Designing a minibinder against antibiotic biosynthesis monooxygenase

The target is antibiotic biosynthesis monooxygenase from Eubacteriales.

Target sequence: MKAITFGILESKDGSEEALIKLIHEHMDAVKQQPGLKEGYVARAKGSPNKFLVASVWENEEAQQAAMVKLSGEPGAARNFLEMMQVLKGQPDFGNYLVESISKTPSE

Starting binder sequence: SIEDFTDEELVAQLVYSVYVVYYNFGGPDKEEAKKRLESLLGNSPHLKEVFEYLKNNVSPETVDKFFDYFKEKMSPEIRELVDFVKDMIKQGQ

The two are predicted to dock like this:
């Protein structure tokens, strides 16, 4: 059963570019993890300091193993510290187990 | 290695582990979250090293200062878990 990590991150005013840089650094580590299918970083329309961050994992086990591994990586400390300095508030994340998938048929 | 990081960065590492536990494992079940957090700190070589370093080498006042900085931006639920980690460090000092 695929798993999705989903979060909304909002920067302090004027820190938008600093935040997205830190998000990309985080995603560079995430894309190295076994079982990641795809990741998304998107800027909210009409809200230049608000970002959507999502990752799709082959299963919950892979997602949880990746999060445990990343939380123990030394480089994560600096990225997290810098993020907390530029975030407007607490990060808002959730983890979801995929109930169904709807795909356009392949040609 | 530990020597490549400031005391603030090492505290940030532990705060990050609280967020990981809250969002991925125990969340609103505070007792489950605390149990999972203890397991993560005991089973990750780097986090264990960070925990032991702060316990043995950083004053209780400095530990308080850096943890309290992060708590201002946290929900009450996450603050409780952060306090749990902070208290474990100080208990060993």
């Amino acid at each position: 059963m695929k798993a999705i990590t989903f979060g909304i991150l909002e920067s302090k005013d004027g820190s938008e570019e600093a935040l997205i840089k830190l998000i990309h650094e985080h995603m560079d580590a995430v894309k190295q993890q076994p079982g990641l299918k795809e990741g998304y970083v998107a800027r909210a329309k009409g809200s230049p300091n608000k970002f959507l961050v999502a990752s799709v994992w082959e299963n919950e086990e892979a997602q949880q193993a990746a999060m445990v591994k990343l939380s123990g990586e030394p480089g994560a400390a600096r990225n997290f510290l810098e993020m907390m300095q530029v975030l407007k508030g607490q990060p808002d994340f959730g983890n979801y187990l995929v109930e169904s998938i709807s795909k356009t048929p392949s040609e | 290695s530990i020597e490549d990081f400031t005391d603030e960065e090492l505290v940030a590492q532990l705060v990050y582990s609280v967020y990981v536990v809250y969002y991925n494992f125990g969340g609103p079940d505070k007792e489950e979250a605390k149990k999972r957090l203890e397991s993560l700190l005991g089973n990750s070589p780097h986090l264990k090293e960070v925990f032991e370093y702060l316990k043995n080498n950083v004053s209780p006042e400095t530990v308080d200062k850096f943890f309290d900085y992060f708590k201002e931006k946290m929900s009450p639920e996450i603050r409780e878990l952060v306090d749990f980690v902070k208290d474990m460090i100080k208990q060993g000092q």

All structures and binding outcomes here are computed predictions, not measurements.

1. In which direction does the binder mutation Gln13→Ala shift predicted affinity? Upward; affinity likely rises. In helix 1, Gln13 hydrogen-bonds to the backbone of target Ser71 and Glu73 and rests against Ala77, whereas alanine only grazes Ala77. The lost contacts do not explain the gain, though a small side chain may let the helix settle more comfortably. This variant becomes the baseline.

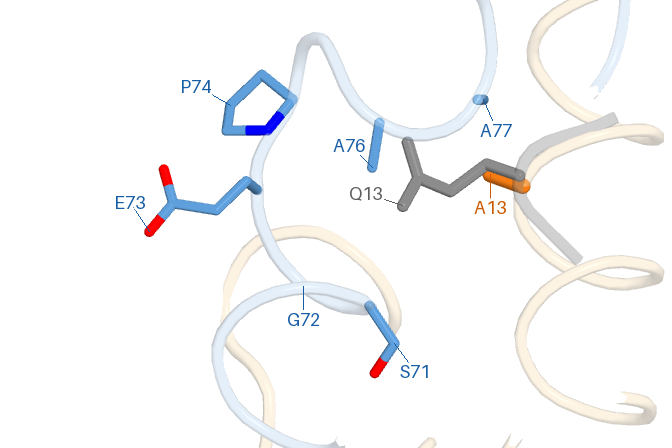
Gln13→Ala near target Ser71, Glu73 and Ala77, with the old side chain gray, the new one orange and target residues blue. Dashes in these pictures mark polar contacts in a single prediction; the text goes by what most predictions agree on, which may be fewer bonds.

2. If we swap in His46→Phe and Leu47→Phe, does the binder hold the target any differently? Yes, its predicted hold weakens. In helix 3, position 46 keeps target Gly72 but loses Pro74, while position 47 adds target Ser71. Binder Lys73 also loses a hydrogen bond to the backbone of target Leu87. Adjacent phenyl rings may be too bulky here, and the baseline stays.

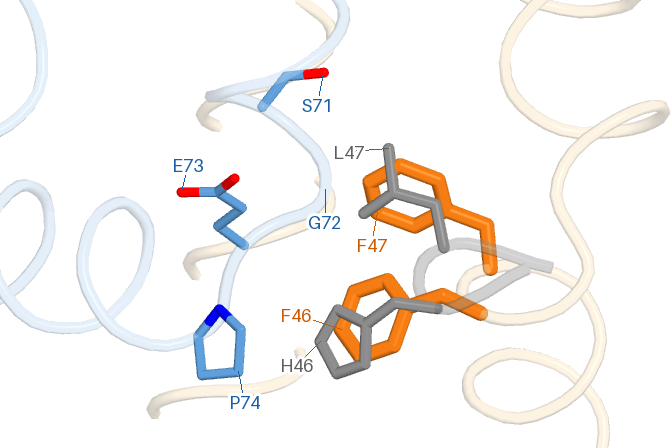
His46→Phe and Leu47→Phe beside target Ser71, Gly72, Glu73 and Pro74.

3. Which way does binding move with His46→Phe alone? Nowhere; the prediction stays about flat. Phe46 retains histidine's contacts with target Gly72 and Pro74 and adds Glu73. This suggests that the previous loss came from Leu47→Phe, alone or through the pairing. The baseline is unchanged.

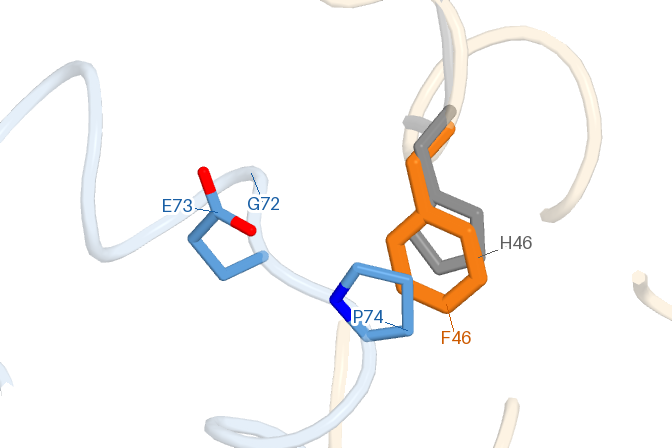
His46→Phe beside target Gly72, Glu73 and Pro74.

4. Relative to the baseline, would Tyr16→Phe, Tyr19→Phe, His46→Phe and Tyr69→Leu be expected to raise or lower binding? Raise it, most likely. In helix 1, Phe16 keeps target Ser71, Ala76 and Phe80, while Phe19 reaches beyond Phe80 to target Gln90 and Pro91. Phe46 again adds target Glu73, and position 69 in helix 4 gives up a faint contact with target Gln85. Removing hydroxyls may suit the largely nonpolar surface around target Phe80, but no single mutation can take the credit. All four enter the baseline.

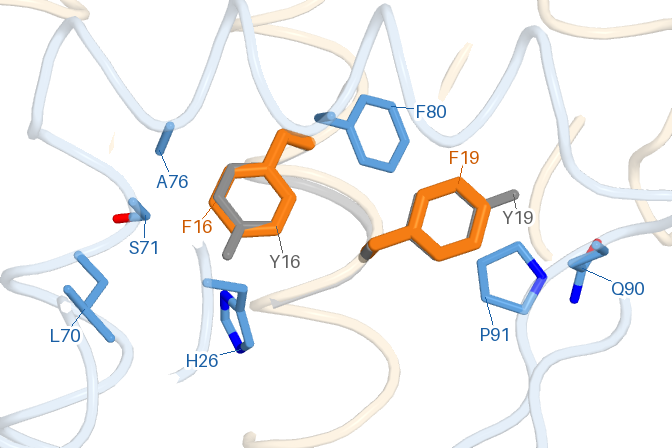
Tyr16→Phe and Tyr19→Phe with target Ser71, Ala76, Phe80, Gln90 and Pro91.

5. Will Phe5→Asp, Phe16→Ser, Leu40→His and Phe70→Leu let the binder engage the target more strongly? No, far less strongly, by prediction. Loop position 5 trades packing against target Pro74 and Arg78 for a salt bridge to Arg78. Ser16 retains only target Phe80, and position 70 in helix 4 loses Phe80 and merely brushes target Leu81 and Met84. His40 in helix 2 gains a hydrogen bond to target Ser71, but the loss of aromatic surface probably outweighs the new polar contacts. None is kept.

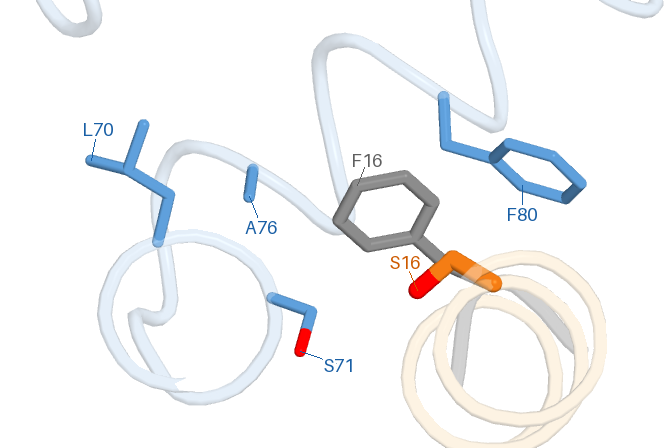
Phe16→Ser with target Leu70, Ser71, Ala76 and Phe80.

6. How would Phe5→Leu and Tyr23→Leu change the interaction? They are predicted to strengthen it. Leu5 keeps target Pro74 but releases Arg78. In helix 1, Leu23 gives up tyrosine's hydrogen bonds to target Gln90 and Pro91, while preserving contact with Phe93 and its own backbone bond to Asn95. Binder Lys73 gains a backbone bond with target Gln90. The smaller nonpolar side chains may let their neighbours fit better, though their effects cannot be separated. Both join the baseline.

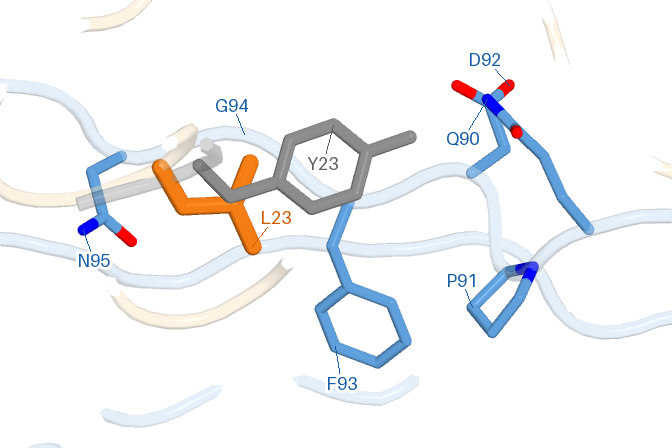
Tyr23→Leu near target Gln90, Pro91, Phe93 and Asn95.

7. In which direction do Leu5→Trp and Ser17→Ala shift predicted affinity? Downward; affinity likely drops. Trp5 extends beyond target Pro74 to Ala77 and Arg78, but binder Asp4 loses its backbone hydrogen bond to that arginine, and binder Glu9 no longer lies against it. Ala17 in helix 1 just reaches target Ser71, where serine had no stable contact. The large indole may disturb its neighbours, and the variant is dropped.

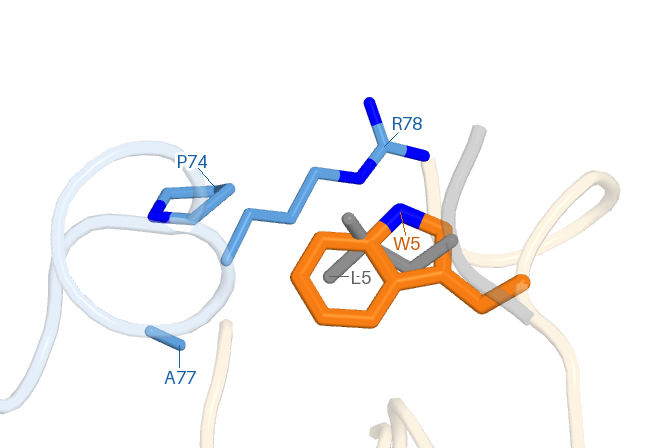
Leu5→Trp beside target Pro74, Ala77 and Arg78.

8. If we swap in Phe16→Ile and Leu40→Arg, does the binder's hold change? Yes, it is predicted to loosen greatly. Ile16 meets the same target residues as phenylalanine, and Arg40 turns glancing contacts with target Val68 and Ser71 into hydrogen bonds. However, binder Phe19 loses target Pro91, and binder Val20 loses target Ser71. Either a branched side chain at 16 or a long, charged one at 40 might unseat helix 1. Neither is retained.

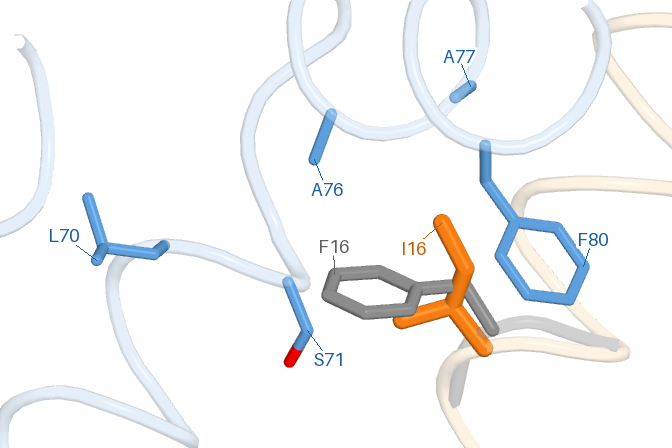
Phe16→Ile with target Ser71, Ala76 and Phe80.

9. Which way does binding move with Leu5→Trp and Lys73→His? Sharply downward in the prediction. Lys73 in helix 4 lies along target Met84, Lys88 and Gly89 and hydrogen-bonds to the backbone of Met84, Leu87 and Gln90, despite the like charge of target Lys12 nearby. Histidine keeps only packing with Met84. Trp5 behaves as in variant 7, so the steeper fall suggests that lysine's reach matters. The baseline stands.

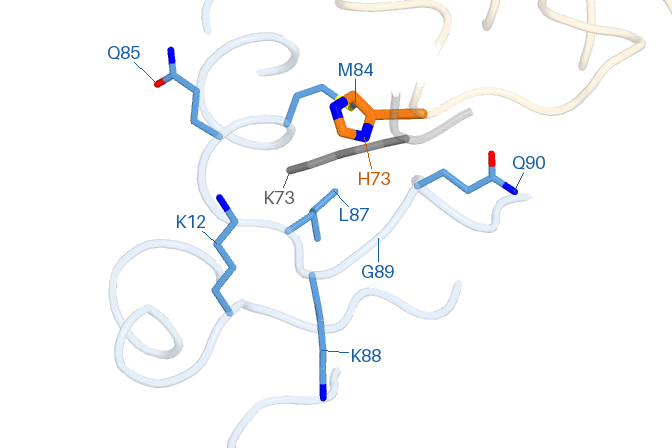
Lys73→His near target Lys12, Met84, Leu87 and Gln90.

10. Would Val20→Met and Phe46→Ser be expected to raise or lower binding relative to the baseline? Lower it, most likely by a wide margin. In helix 1, Met20 keeps target Met67 but loses Ser71. Ser46 hydrogen-bonds to the backbone of target Gly72 but gives up Glu73 and Pro74, and binder Asn24 detaches from target Gln64. Crowding at 20 or the missing ring at 46 could be responsible. Both are discarded.

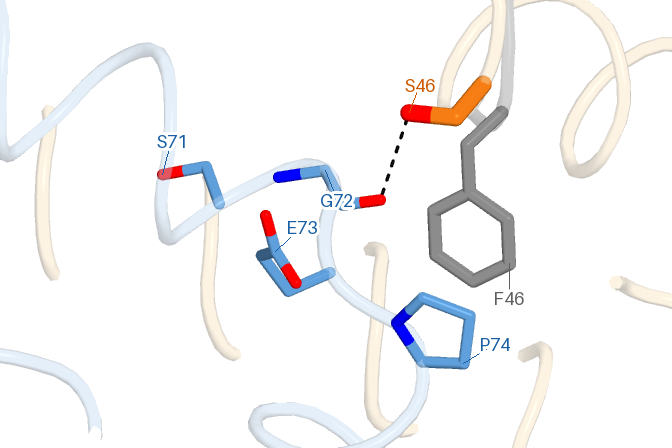
Phe46→Ser beside target Gly72, Glu73 and Pro74.

11. Will Phe16→Met, Leu23→Thr, Asn24→Asp and Lys73→Glu let the binder engage more strongly? No, modelled binding is weaker. Met16 adds target Ala77, but Thr23 loses the backbone bond to target Asn95, and Asp24 in helix 1 keeps Asn95 while losing target Gln64 and Met67. Glu73 removes the like-charge pairing with target Lys12, yet contacts only Gly89. Any electrostatic relief seems too small to offset the losses, so the baseline remains.

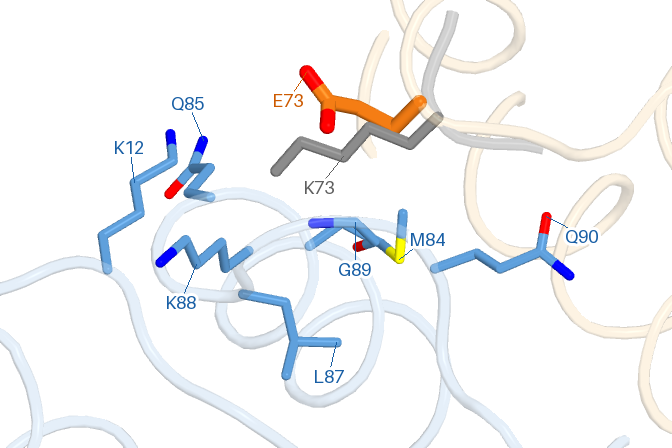
Lys73→Glu near target Lys12, Met84, Gly89 and Gln90.

12. How would Glu9→Asp, Leu23→Glu, Asn24→Gln and Ile78→Gln change the interaction? They are expected to weaken it. The shorter Asp9 in helix 1 preserves the salt bridge to target Arg78 but loses packing with Arg78 and Leu81. Gln24 loses hydrogen bonds to target Gln64 and Asn95. Glu23 keeps leucine's contacts but puts a charge beside target Phe93, while binder position 78 in helix 5 still only skims target Gln90. Side-chain length may matter at 9 and 24, though neither is tested alone. Nothing carries forward.

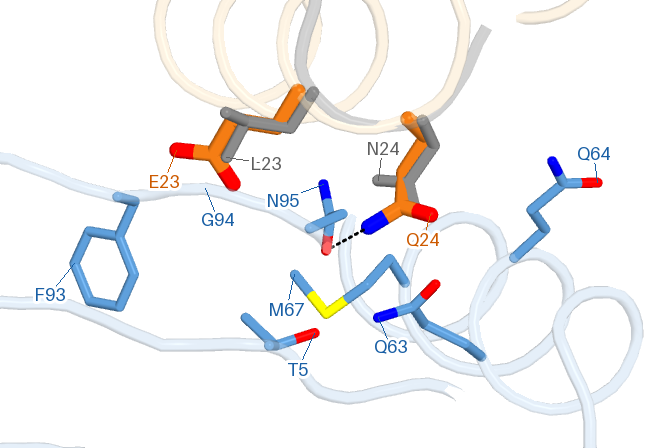
Asn24→Gln and Leu23→Glu with target Gln64, Met67, Phe93 and Asn95.

13. In which direction do Phe19→Ser, Val20→Ala, Asn24→Lys and Lys73→Phe shift predicted affinity? Steeply downward. In the baseline, these positions contact target residues including Gln64, Met67, Phe80, Met84, Gln90 and Asn95. The variant cannot be placed reliably on the target, so its contacts are unknown. Removing nonpolar bulk and polar anchors together plausibly undermines the interface, and the mutations are set aside.

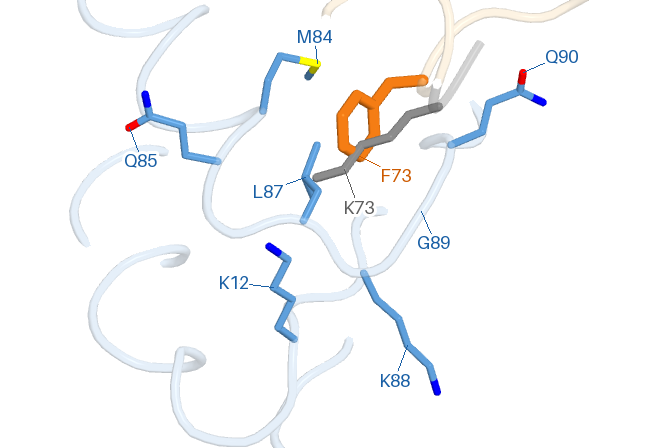
Lys73→Phe with target Met84, Leu87, Lys88 and Gln90.

14. If we swap in Leu5→Trp by itself, does the binder hold on differently? Yes, its computed hold weakens. Tryptophan again adds target Ala77 and Arg78, while binder Asp4 loses its bond to Arg78 and binder Glu9 its packing there. The mutation is thus unfavorable alone, probably because it displaces these neighbours, which also points to Lys73→His for the extra loss in variant 9. Leu5 stays.

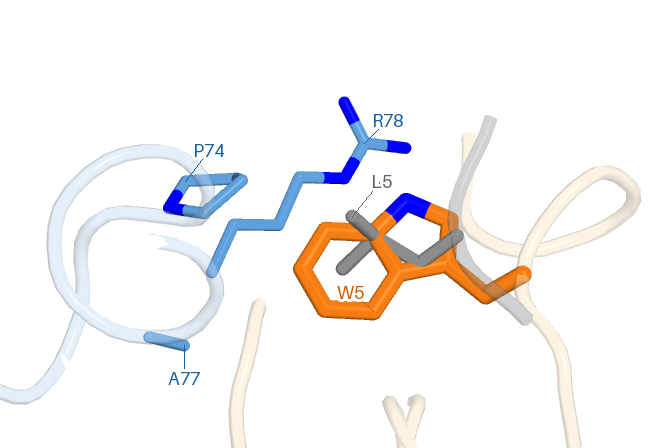
Leu5→Trp with target Pro74, Ala77 and Arg78.

15. Which way does binding move with Ile2→Val? Neither way; predicted binding is about the same. Position 2 lies in the binder's opening loop, where neither side chain makes lasting contact with the target, so trimming it probably matters little. The baseline keeps Ile2.

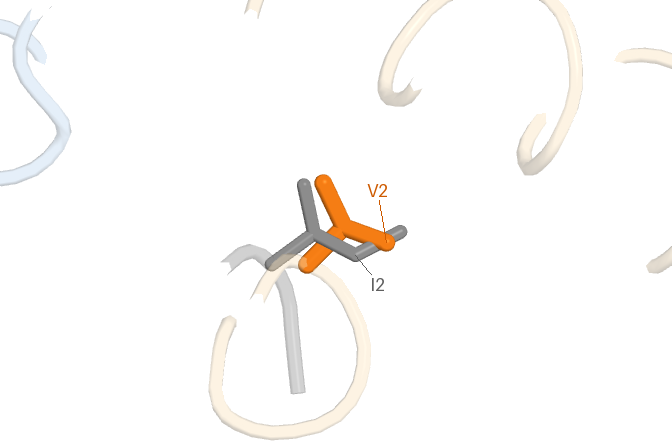
Ile2→Val, with no target residue close enough to be drawn.

16. Against the baseline, would Asp4→Arg, Leu23→Tyr, Leu40→Val and Phe46→Asp be expected to raise or lower binding? Lower it, and substantially. Arg4 keeps the loop's backbone bond to target Arg78, Tyr23 regains its bond to target Pro91, and Val40 settles against target Val68. Asp46 retains only target Gly72, and binder Asn24 loses packing with target Gln64 and Met67. Replacing a ring with a negative charge near target Glu73 is a plausible cause, though not an isolated one. The variant is not adopted.

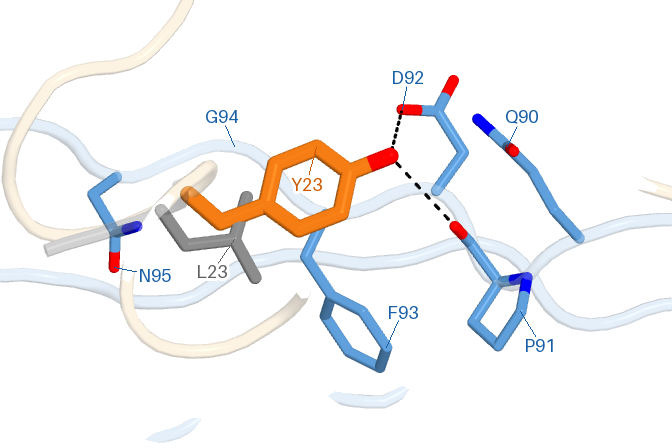
Leu23→Tyr near target Gln90, Pro91, Phe93 and Asn95.

The best design overall is variant 6, carrying Phe5→Leu, Gln13→Ala, Tyr16→Phe, Tyr19→Phe, Tyr23→Leu, His46→Phe and Tyr69→Leu. It is predicted to bind far better than the starting design, with a confidently modelled interface.

Final binder sequence: SIEDLTDEELVAALVFSVFVVYLNFGGPDKEEAKKRLESLLGNSPFLKEVFEYLKNNVSPETVDKFFDLFKEKMSPEIRELVDFVKDMIKQGQ

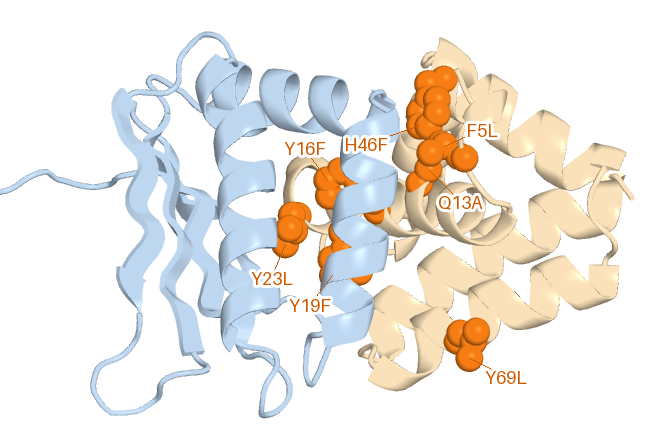
The final complex, with the target pale blue, the binder pale orange and side chains that differ from the start as orange spheres.

For this target, the predictions favor a largely nonpolar face on binder helix 1: Phe16 and Phe19 around target Phe80, Val20 against target Met67 and Ser71, Leu23 against target Phe93, and a small alanine at 13. Flanking it, binder Phe70 covers target Phe80, Leu81 and Met84, while Leu5 and a ring at binder position 46, histidine or phenylalanine, meet target Pro74.

The favored polar contacts appear to depend on reach: binder Glu9 to target Arg78, binder Asn24 to target Gln64 and Asn95, and binder Lys73 to the target backbone at Met84, Leu87 and Gln90.

The predictions argue against tryptophan at binder position 5 and phenylalanine at 47 alongside Phe46. With less certainty, because the mutations come in groups, they also disfavor removing the rings at 16, 19, 46 or 70 and replacing Val20, Asn24 or Lys73.